The starting design is an antibody Fv directed at a SecDF P1 head subdomain domain-containing protein from Rhodoplanes.

Target: MRLVVLLAAGTSAAVAEPIWLEVSQAIYGTDQRSGQAVVNFILTTAGREVFARFTAENVGRRIDIRVDGRTMLRPVVREAVNGGVGQIPVATVDEGRVLARRLGAEGARLEVEAAE

Starting design: VH: QVQLVQSGAEVKKPGSSVKVSCKASGGSFRNFPISWVRQAPGQGLEWMGWIIPIFRMQNYAQKFQGRVIITADESSNTAYMELNSLKSEDTAVYYCAKLINEYIVTKKPDDNDNSDIWGQGTMVTVSS VL: DIVLTQTPLSLPVSLGDQASISCRSSQSPNDDFIPNNLHWYLQKPGQSPKLLIYKASNRASGVPDRFSGSGSGTDFTLKISRVEAEDLGVYFCSQVIGFLTYTFGAGTKLELK

The two are predicted to dock like this:
């Protein structure tokens, strides 16, 4: 009985991990300029610092913004976001209300990740 | 605990402008709407508009659209309301306020999230 | 535009009376996805308005339990079970719709007979 030991020559690509953003507040409604239903979120001080670093490292790149693992939008970062705020478009104001309540709830995960 | 302190009374001529200030103390105002509400003598309350400083976002009541400009200076923790083309009908007490609402969801709510904060009011008199 | 119609505009009372103030909103069921977004204020002479009842039925901090709010949809009521002297003043209802658009009722003056 032969035992063949195969050595896997593997390079593990570094897996980009999603970065959690800690939310302080969420505000839903209609963006007056566009008429678009939106949710505006405000990050905690810690979330603001994380998001500022993330966006500074990804200027010119498309990023993925997720809530509870679901992609909400994939914007291109035009400049670093230092103010600790963001906007998520939604189909209706009622959907904005549901999302804002979810972002305010315990266990909600607002995440960002560099997209391919 | 945030407190709102307004600038003093003003007497203005018709056709001129007024700019009332509202300084927050005891905390930051950057992340909640600062509204302006006026009350003519013996009359009810009229909401004029608000600003959310962190978003640099304003909303004006339709009646005042085009005549009112609401701004904020985060470095001085102060909001401003400017009303142009004054008429005698603009004679009123002008309040700045944080008004309660259901459209802001806060992860860690407390009693202050379900309460109002009002400035002391600024009397603006428009007369010849 | 939302219009809040308060009735009555003047409510003369004796101390110890029950008082009831109505507020009717012109908003339709299609205009607002948050029921009970109606608030009540008391303004005493020479003072800024003070929040009394929020979200139709919740008493603000420090408000005595003789004040109660009720209603839903378009019809809301503020009740005072036993009027006291410090309750005299003007009562306003207020509503927030859409993206933080505020409207106030015309007010109800609660005054002694």
């Amino acid at each position: 009985m032969r035992l063949v030991v195969l050595l896997a020559a593997g390079t593990s690509a570094a897996v980009a991990e999603p970065i959690w953003l800690e939310v302080s507040q969420a505000i839903y409604g209609t963006d007056q300029r566009s008429g678009q239903a939106v949710v505006n979120f405000i990050l905690t001080t810690a979330g603001r610092e994380v998001f500022a670093r993330f966006t500074a490292e990804n200027v010119g790149r498309r990023i993925d913004i997720r809530v509870d693992g679901r992609t909400m939008l994939r914007p291109v970062v035009r400049e670093a976001v230092n103010g600790g705020v963001g906007q998520i478009p939604v189909a209706t104001v009622d959907e904005g209300r549901v999302l804002a309540r979810r972002l305010g709830a315990e266990g909600a995960r607002l995440e960002v990740e560099a997209a391919e | 605990q945030v407190q709102l302190v307004q600038s003093g009374a003003e007497v203005k001529k018709p056709g001129s402008s007024v700019k009332v200030s509202c300084k927050a103390s005891g905390g930051s105002f950057r992340n909640f709407p600062i509204s302006w509400v006026r009350q003519a003598p013996g009359q009810g309350l009229e909401w004029m508009g608000w600003i959310i400083p962190i978003f640099r976002m304003q909303n004006y009541a339709q009646k005042f659209q085009g005549r009112v400009i609401i701004t904020a200076d985060e470095s001085s923790n102060t909001a401003y309301m400017e009303l142009n083309s004054l008429k005698s009908e603009d004679t009123a007490v002008y309040y700045c306020a944080k008004l309660i609402n259901e459209y802001i969801v806060t992860k860690k709510p407390d009693d202050n999230d379900n309460s109002d904060i009002w400035g002391q009011g600024t009397m603006v008199t428009v007369s010849s | 535009d939302i219009v809040l119609t308060q009735t009555p505009l003047s409510l003369p009372v004796s101390l110890g009376d029950q008082a009831s103030i109505s507020c009717r909103s012109s908003q339709s069921p299609n205009d607002d996805f948050i029921p009970n977004n109606l608030h009540w204020y008391l303004q005493k002479p020479g003072q800024s308005p003070k929040l009394l009842i929020y979200k139709a039925s919740n008493r603000a901090s420090g408000v005595p339990d003789r004040f109660s709010g009720s209603g839903s949809g378009t019809d809301f009521t503020l009740k005072i079970s036993r009027v006291e002297a410090e309750d005299l003043g003007v009562y306003f209802c207020s509503q927030v719709i859409g993206f933080l658009t505020y409207t106030f009722g015309a007010g109800t003056k609660l005054e002694l007979k």

Heavy- and light-chain residues carry the prefixes H: and L:, and target residues have none. Numbering is sequential along each chain.

CDR-H3 runs beside a target strand, with H:Y103, H:V105 and H:K107 making backbone hydrogen bonds to Y28, A26 and S24. CDR-H2 covers I42 and V85, while L:F99 rests on Y28 and G29. All structures and binding effects here are computed predictions, not laboratory measurements. Each trial builds on the best design so far, called the parent.

## Trial 1

Problem: H:F55 contacts I27, N40, I42 and V85, H:K107 bonds to S24 and touches G104, and L:I34 grazes Y28. What do H:F55L, H:K107P and L:I34G do together?

Solution: The modelled interaction is about unchanged, so the parent stays. The pose shifts, leucine loses I27, and glycine makes no steady contact. Proline, which has no backbone NH, loses the S24 bond.

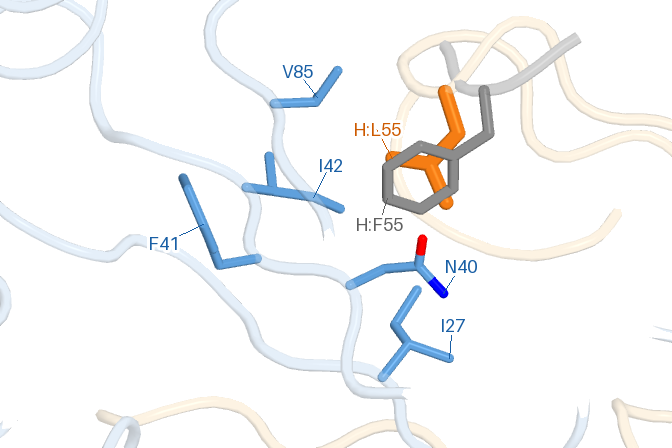
H:F55L near I27, N40, I42 and V85, with the old side chain gray, the new one orange and the target blue. In every panel, a dashed line is a polar contact in that particular model; the text counts only contacts that most of the models share.

## Trial 2

Problem: H:N31 brushes Q25 and I42, and H:K107 pairs with S24. How do H:N31R and H:K107R fare?

Solution: The calculation has no real preference, and neither is kept. In a shifted pose, H:R31 bonds to S24 and packs on I42. H:R107 repeats lysine's contacts, as suits a bond made through the backbone.

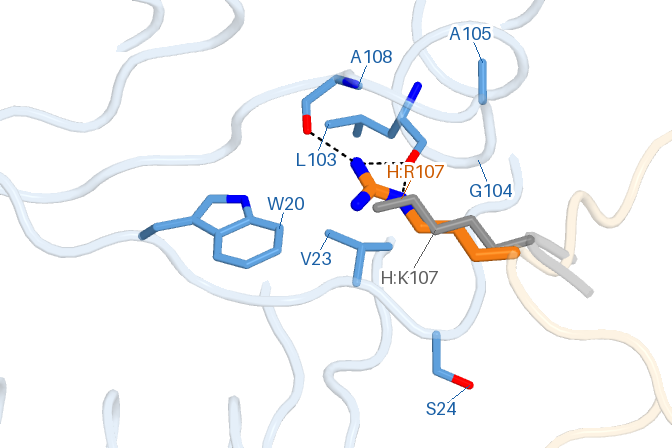
H:K107R near S24 and G104.

## Trial 3

Problem: H:F55 covers the I42 patch, H:N59 hydrogen-bonds to Q32, and H:I104 lies against Q25 and I27. What follows from H:F55Y, H:N59H and H:I104W?

Solution: The set is disfavored by the calculation and dropped. No reliable pose emerges. All three side chains grow, so crowding is possible, but none can be singled out.

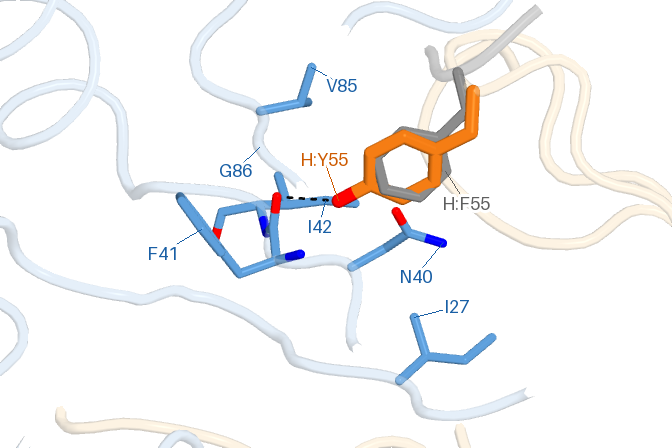
H:F55Y near I27, N40, I42 and V85.

## Trial 4

Problem: H:I104 contacts Q25 and I27, while L:I34 just reaches Y28. What about H:I104V with L:I34Y?

Solution: The modelled interaction gets weaker, and the parent stands. The pose is too uncertain to show whether the shorter valine or the bulkier tyrosine is responsible.

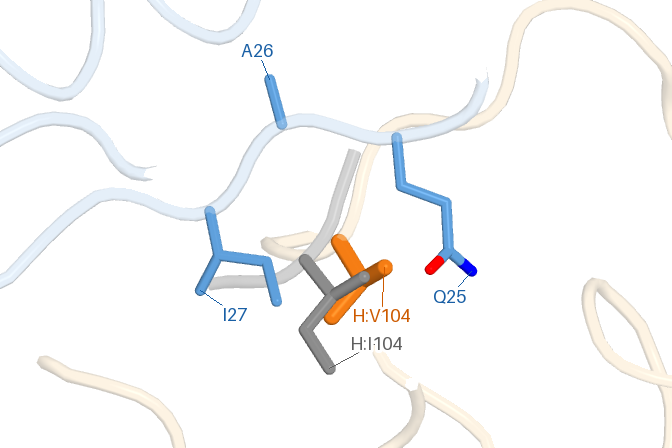
H:I104V near Q25, A26 and I27.

## Trial 5

Problem: H:F55 sits on the I42 patch, H:Y103 pairs with and leans on Y28, and H:T106 hydrogen-bonds to Q25. How does the model treat H:F55Y, H:Y103K and H:T106A?

Solution: It disfavors them, and they are discarded. Again no dependable pose is found. Alanine lacks threonine's hydroxyl, a possible cost, but the three effects cannot be separated.

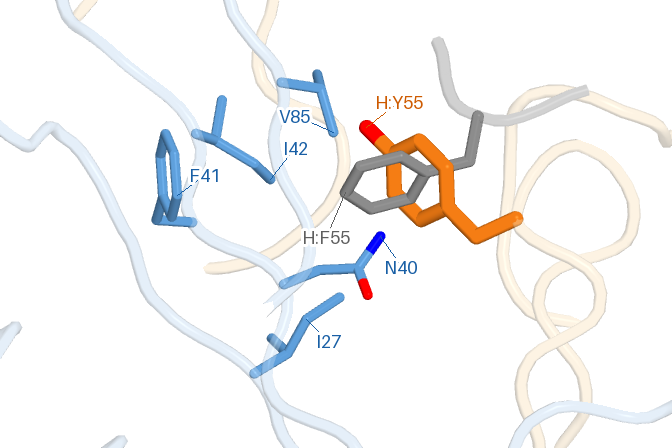
H:F55Y beside I27, N40, I42 and V85.

## Trial 6

Problem: L:G98 has no steady target contact. What does L:G98D do?

Solution: Predicted binding stays about level, and glycine remains. Aspartate finds no lasting partner either, which probably explains the indifference.

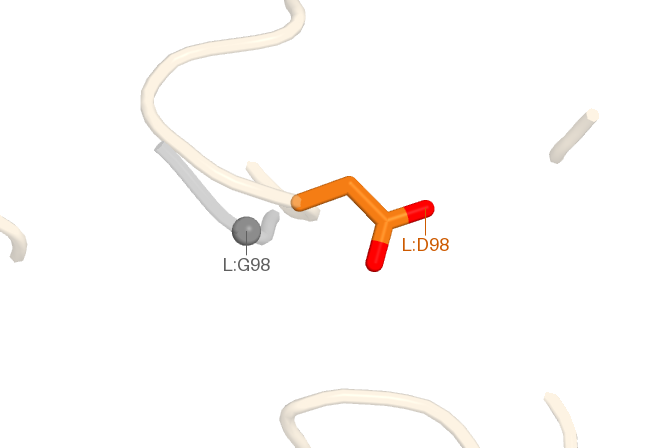
L:G98D, with the old binder laid onto the new pose and no target residue close enough to draw.

## Trial 7

Problem: H:F55 touches I27, N40, I42 and V85. What happens with H:F55L alone?

Solution: The modelled interaction gets much stronger, and this becomes the parent. Leucine gives up I27 but holds the rest. The pose shifts, H:N31 packs on Q25, and H:E102 gains a hydrogen bond to Y28. A compact, branched side chain may let the loops settle better than a ring does. The companion replacements in trial 1 apparently cancelled this benefit.

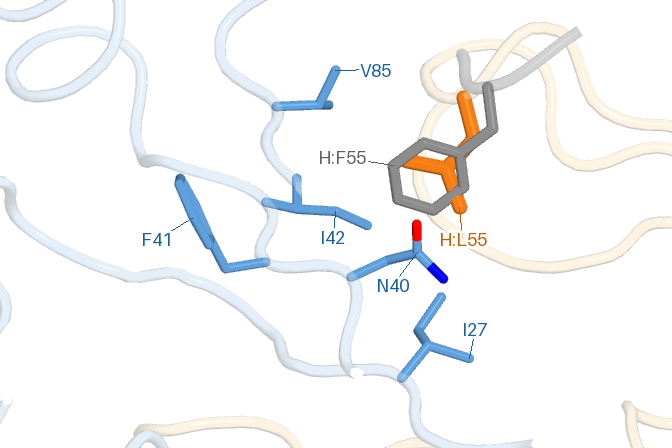
H:F55L among I27, N40, I42 and V85.

## Trial 8

Problem: H:L55 rests on N40, I42 and V85. How does H:L55M compare?

Solution: Methionine is disfavored by the calculation, so leucine stays. It reaches the same residues, but H:I54 loses V85 and H:N31 loses a hydrogen bond to Q25. The flexible, unbranched chain may support its neighbours less well.

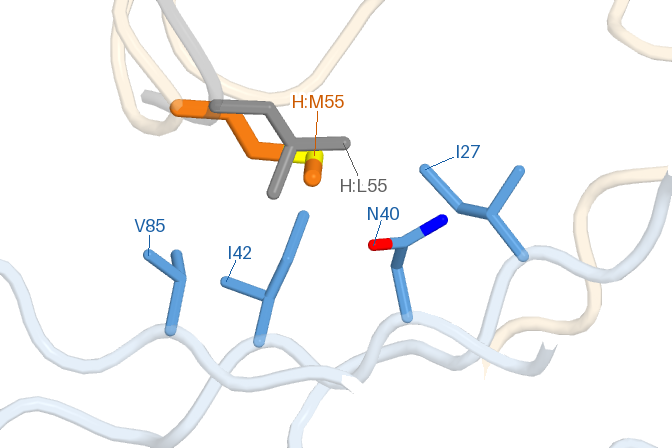
H:L55M near N40, I42 and V85.

## Trial 9

Problem: H:Y103 pairs with Y28, and L:F99 now lies on I27 and T30. What comes of H:Y103R with L:F99S?

Solution: The calculation favors the pair by a large margin, and both are carried forward. Arginine preserves the Y28 contacts, while serine only skims T30 and Q32. L:G98 gains a backbone bond with T30 and H:N59 packs on Q32, although the H:N31 packing and H:E102 bond from trial 7 go. Removing the light-chain ring may let CDR-L3 approach the strand, but neither replacement is tested alone.

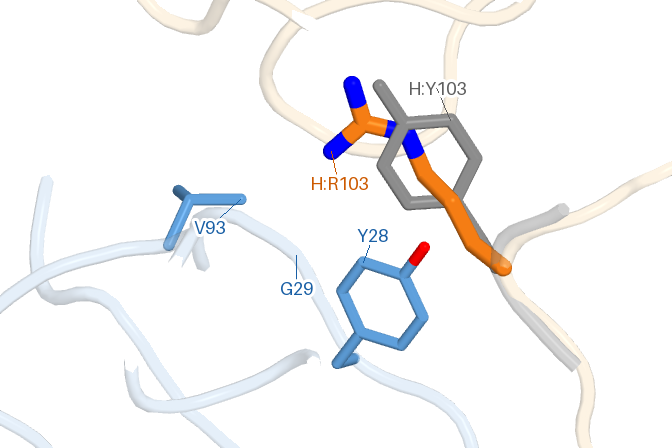
H:Y103R near Y28, G29 and V93.

## Trial 10

Problem: H:N31 hydrogen-bonds to Q25, and H:R103 pairs with Y28. Where do H:N31K and H:R103F lead?

Solution: To a weaker modelled interaction, so the parent is retained. Lysine bonds to S24 and packs on Q25, while phenylalanine keeps Y28 and adds I27. Further contacts appear elsewhere, and H:R30 no longer sits near the like-charged R48. These apparent gains leave the decline unexplained.

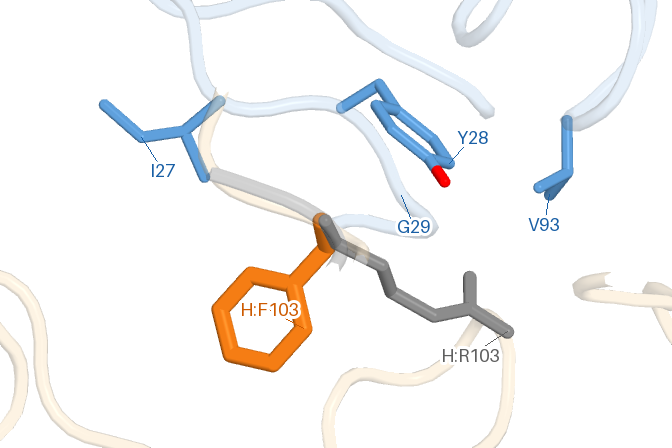
H:R103F near I27, Y28 and G29.

## Trial 11

Problem: H:N31 bonds to Q25, H:I54 covers I42 and V85, and H:M57 grazes N40. What is the effect of H:N31T, H:I54V and H:M57I?

Solution: The modelled interaction hardly moves, and none is adopted. Threonine trades Q25 for I42, valine adds G83, and isoleucine still only grazes N40. L:L100 gains G29 while H:N59 stops packing on Q32, so gains and losses may balance.

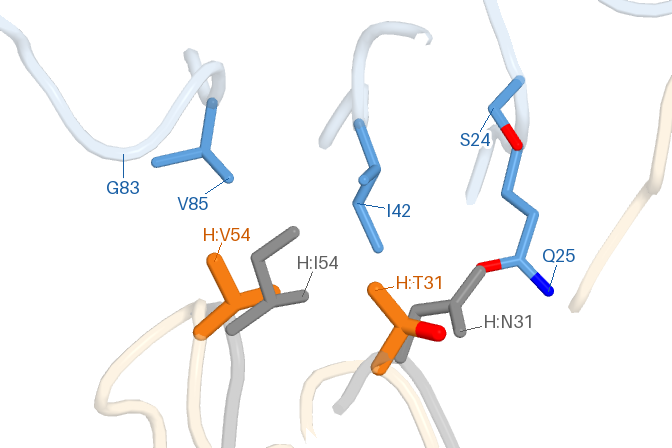
H:I54V and H:N31T near Q25, I42, G83 and V85.

## Trial 12

Problem: H:R103 and H:K107 pair with the strand at Y28 and S24. How do H:R103I and H:K107L perform?

Solution: They are heavily disfavored by the calculation and left behind. No trustworthy pose remains. Both exchange a long, charged side chain for a hydrophobic one, which may suit these spots poorly.

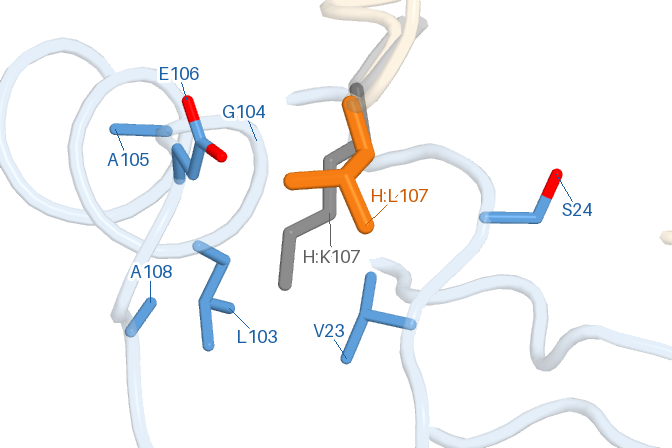
H:K107L near S24 and G104.

## Trial 13

Problem: H:I52 brushes I27, H:V105 pairs with A26 and contacts helix residues A100 and R101, and L:D32 touches V93. What do H:I52S, H:V105L and L:D32L bring?

Solution: The modelled interaction gets much weaker, and the parent holds. H:L105 keeps valine's contacts and adds Y28, and L:F33 reaches D94, but H:S52 and L:L32 lose steady contact. Those losses could matter, as could extra bulk between strand and helix.

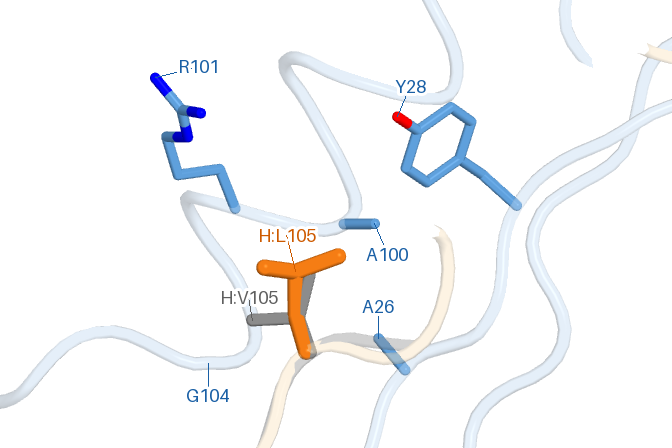
H:V105L near A26, Y28, A100 and R101.

## Trial 14

Problem: H:N31 bonds to Q25, H:P53 has no steady contact, and H:M57 skims N40. What results from H:N31K, H:P53S and H:M57K?

Solution: The trio is favored by the calculation and becomes the parent. H:K31 packs on Q25 and I42, H:S53 stays clear of the target, and H:K57 forms a salt bridge with D31. L:G98 and L:S99 gain hydrogen bonds to T30. The charge pairing is a plausible contributor, though it is not isolated, and H:N31K also appears in the disfavored trial 10.

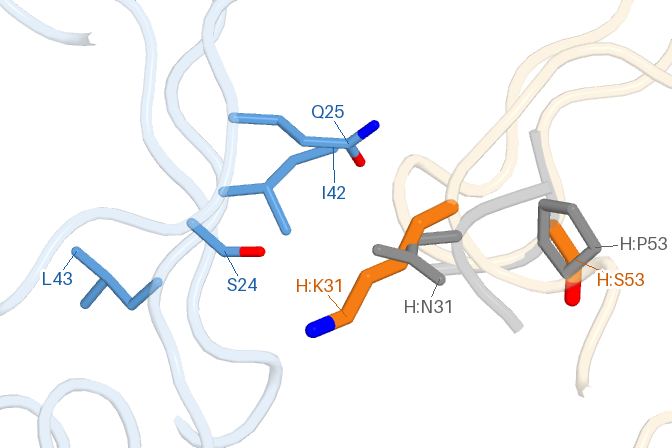
H:N31K and H:P53S near S24, Q25, I42 and L43.

## Trial 15

Problem: H:Q58 just reaches Q32, and H:I104 packs on I27. How do H:Q58V and H:I104F turn out?

Solution: Modelled binding weakens sharply, so neither is kept. Both positions hold their contacts, yet L:S99 loses hydrogen bonds to T30. The larger ring may disturb the fit along the strand, although valine could also be responsible.

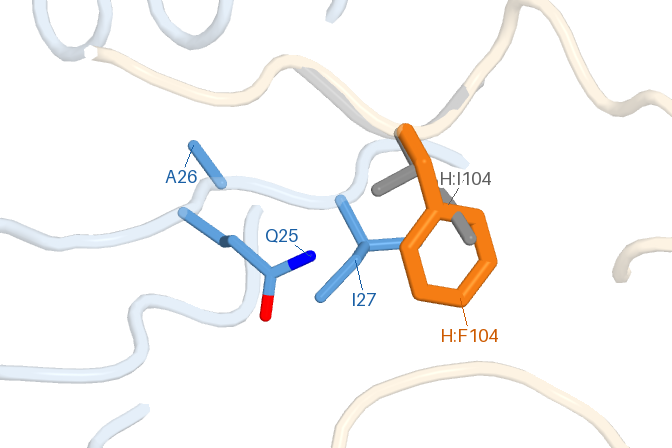
H:I104F near Q25, A26 and I27.

## What the target wants

The best design comes from trial 14 and carries H:N31K, H:P53S, H:F55L, H:M57K, H:Y103R and L:F99S. Its pose is confidently modelled, and the calculation favors it greatly over the start.

Final design: VH: QVQLVQSGAEVKKPGSSVKVSCKASGGSFRKFPISWVRQAPGQGLEWMGWIISILRKQNYAQKFQGRVIITADESSNTAYMELNSLKSEDTAVYYCAKLINERIVTKKPDDNDNSDIWGQGTMVTVSS VL: DIVLTQTPLSLPVSLGDQASISCRSSQSPNDDFIPNNLHWYLQKPGQSPKLLIYKASNRASGVPDRFSGSGSGTDFTLKISRVEAEDLGVYFCSQVIGSLTYTFGAGTKLELK

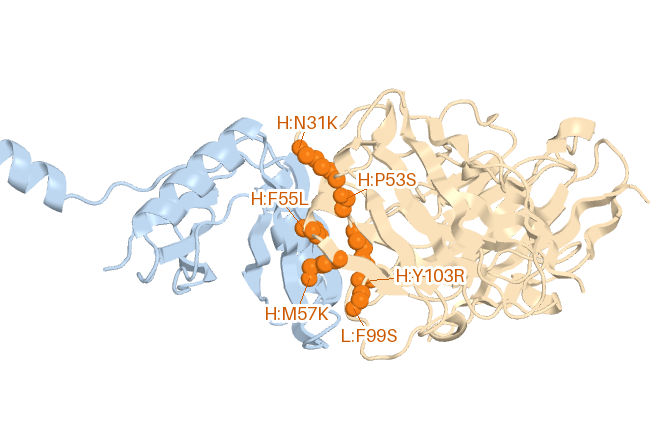
The final complex, with the target pale blue, the binder pale orange and side chains that differ from the start as orange spheres.

The predictions favor keeping CDR-H3 paired with the target strand through H:R103, H:V105 and H:K107. Between them, aliphatic H:I104 covers I27 and the polar H:T106 bonds to Q25. On the I42 and V85 patch, they favor branched hydrophobic side chains at H:54 and H:55. Leucine at H:55, preferred to both phenylalanine and methionine, is the best-isolated lesson.

Around this core, the favored combinations place lysine at H:57 opposite D31, lysine at H:31 over Q25 and I42, and a small polar serine at L:99 against T30, with H:N59 bonding to Q32.

The predictions argue against aromatic rings at H:55 and, more tentatively, against changing H:I104, enlarging H:V105, or making H:103 and H:107 hydrophobic. Those latter cautions all come from grouped replacements. Extra contacts alone are no guarantee of a stronger modelled interaction.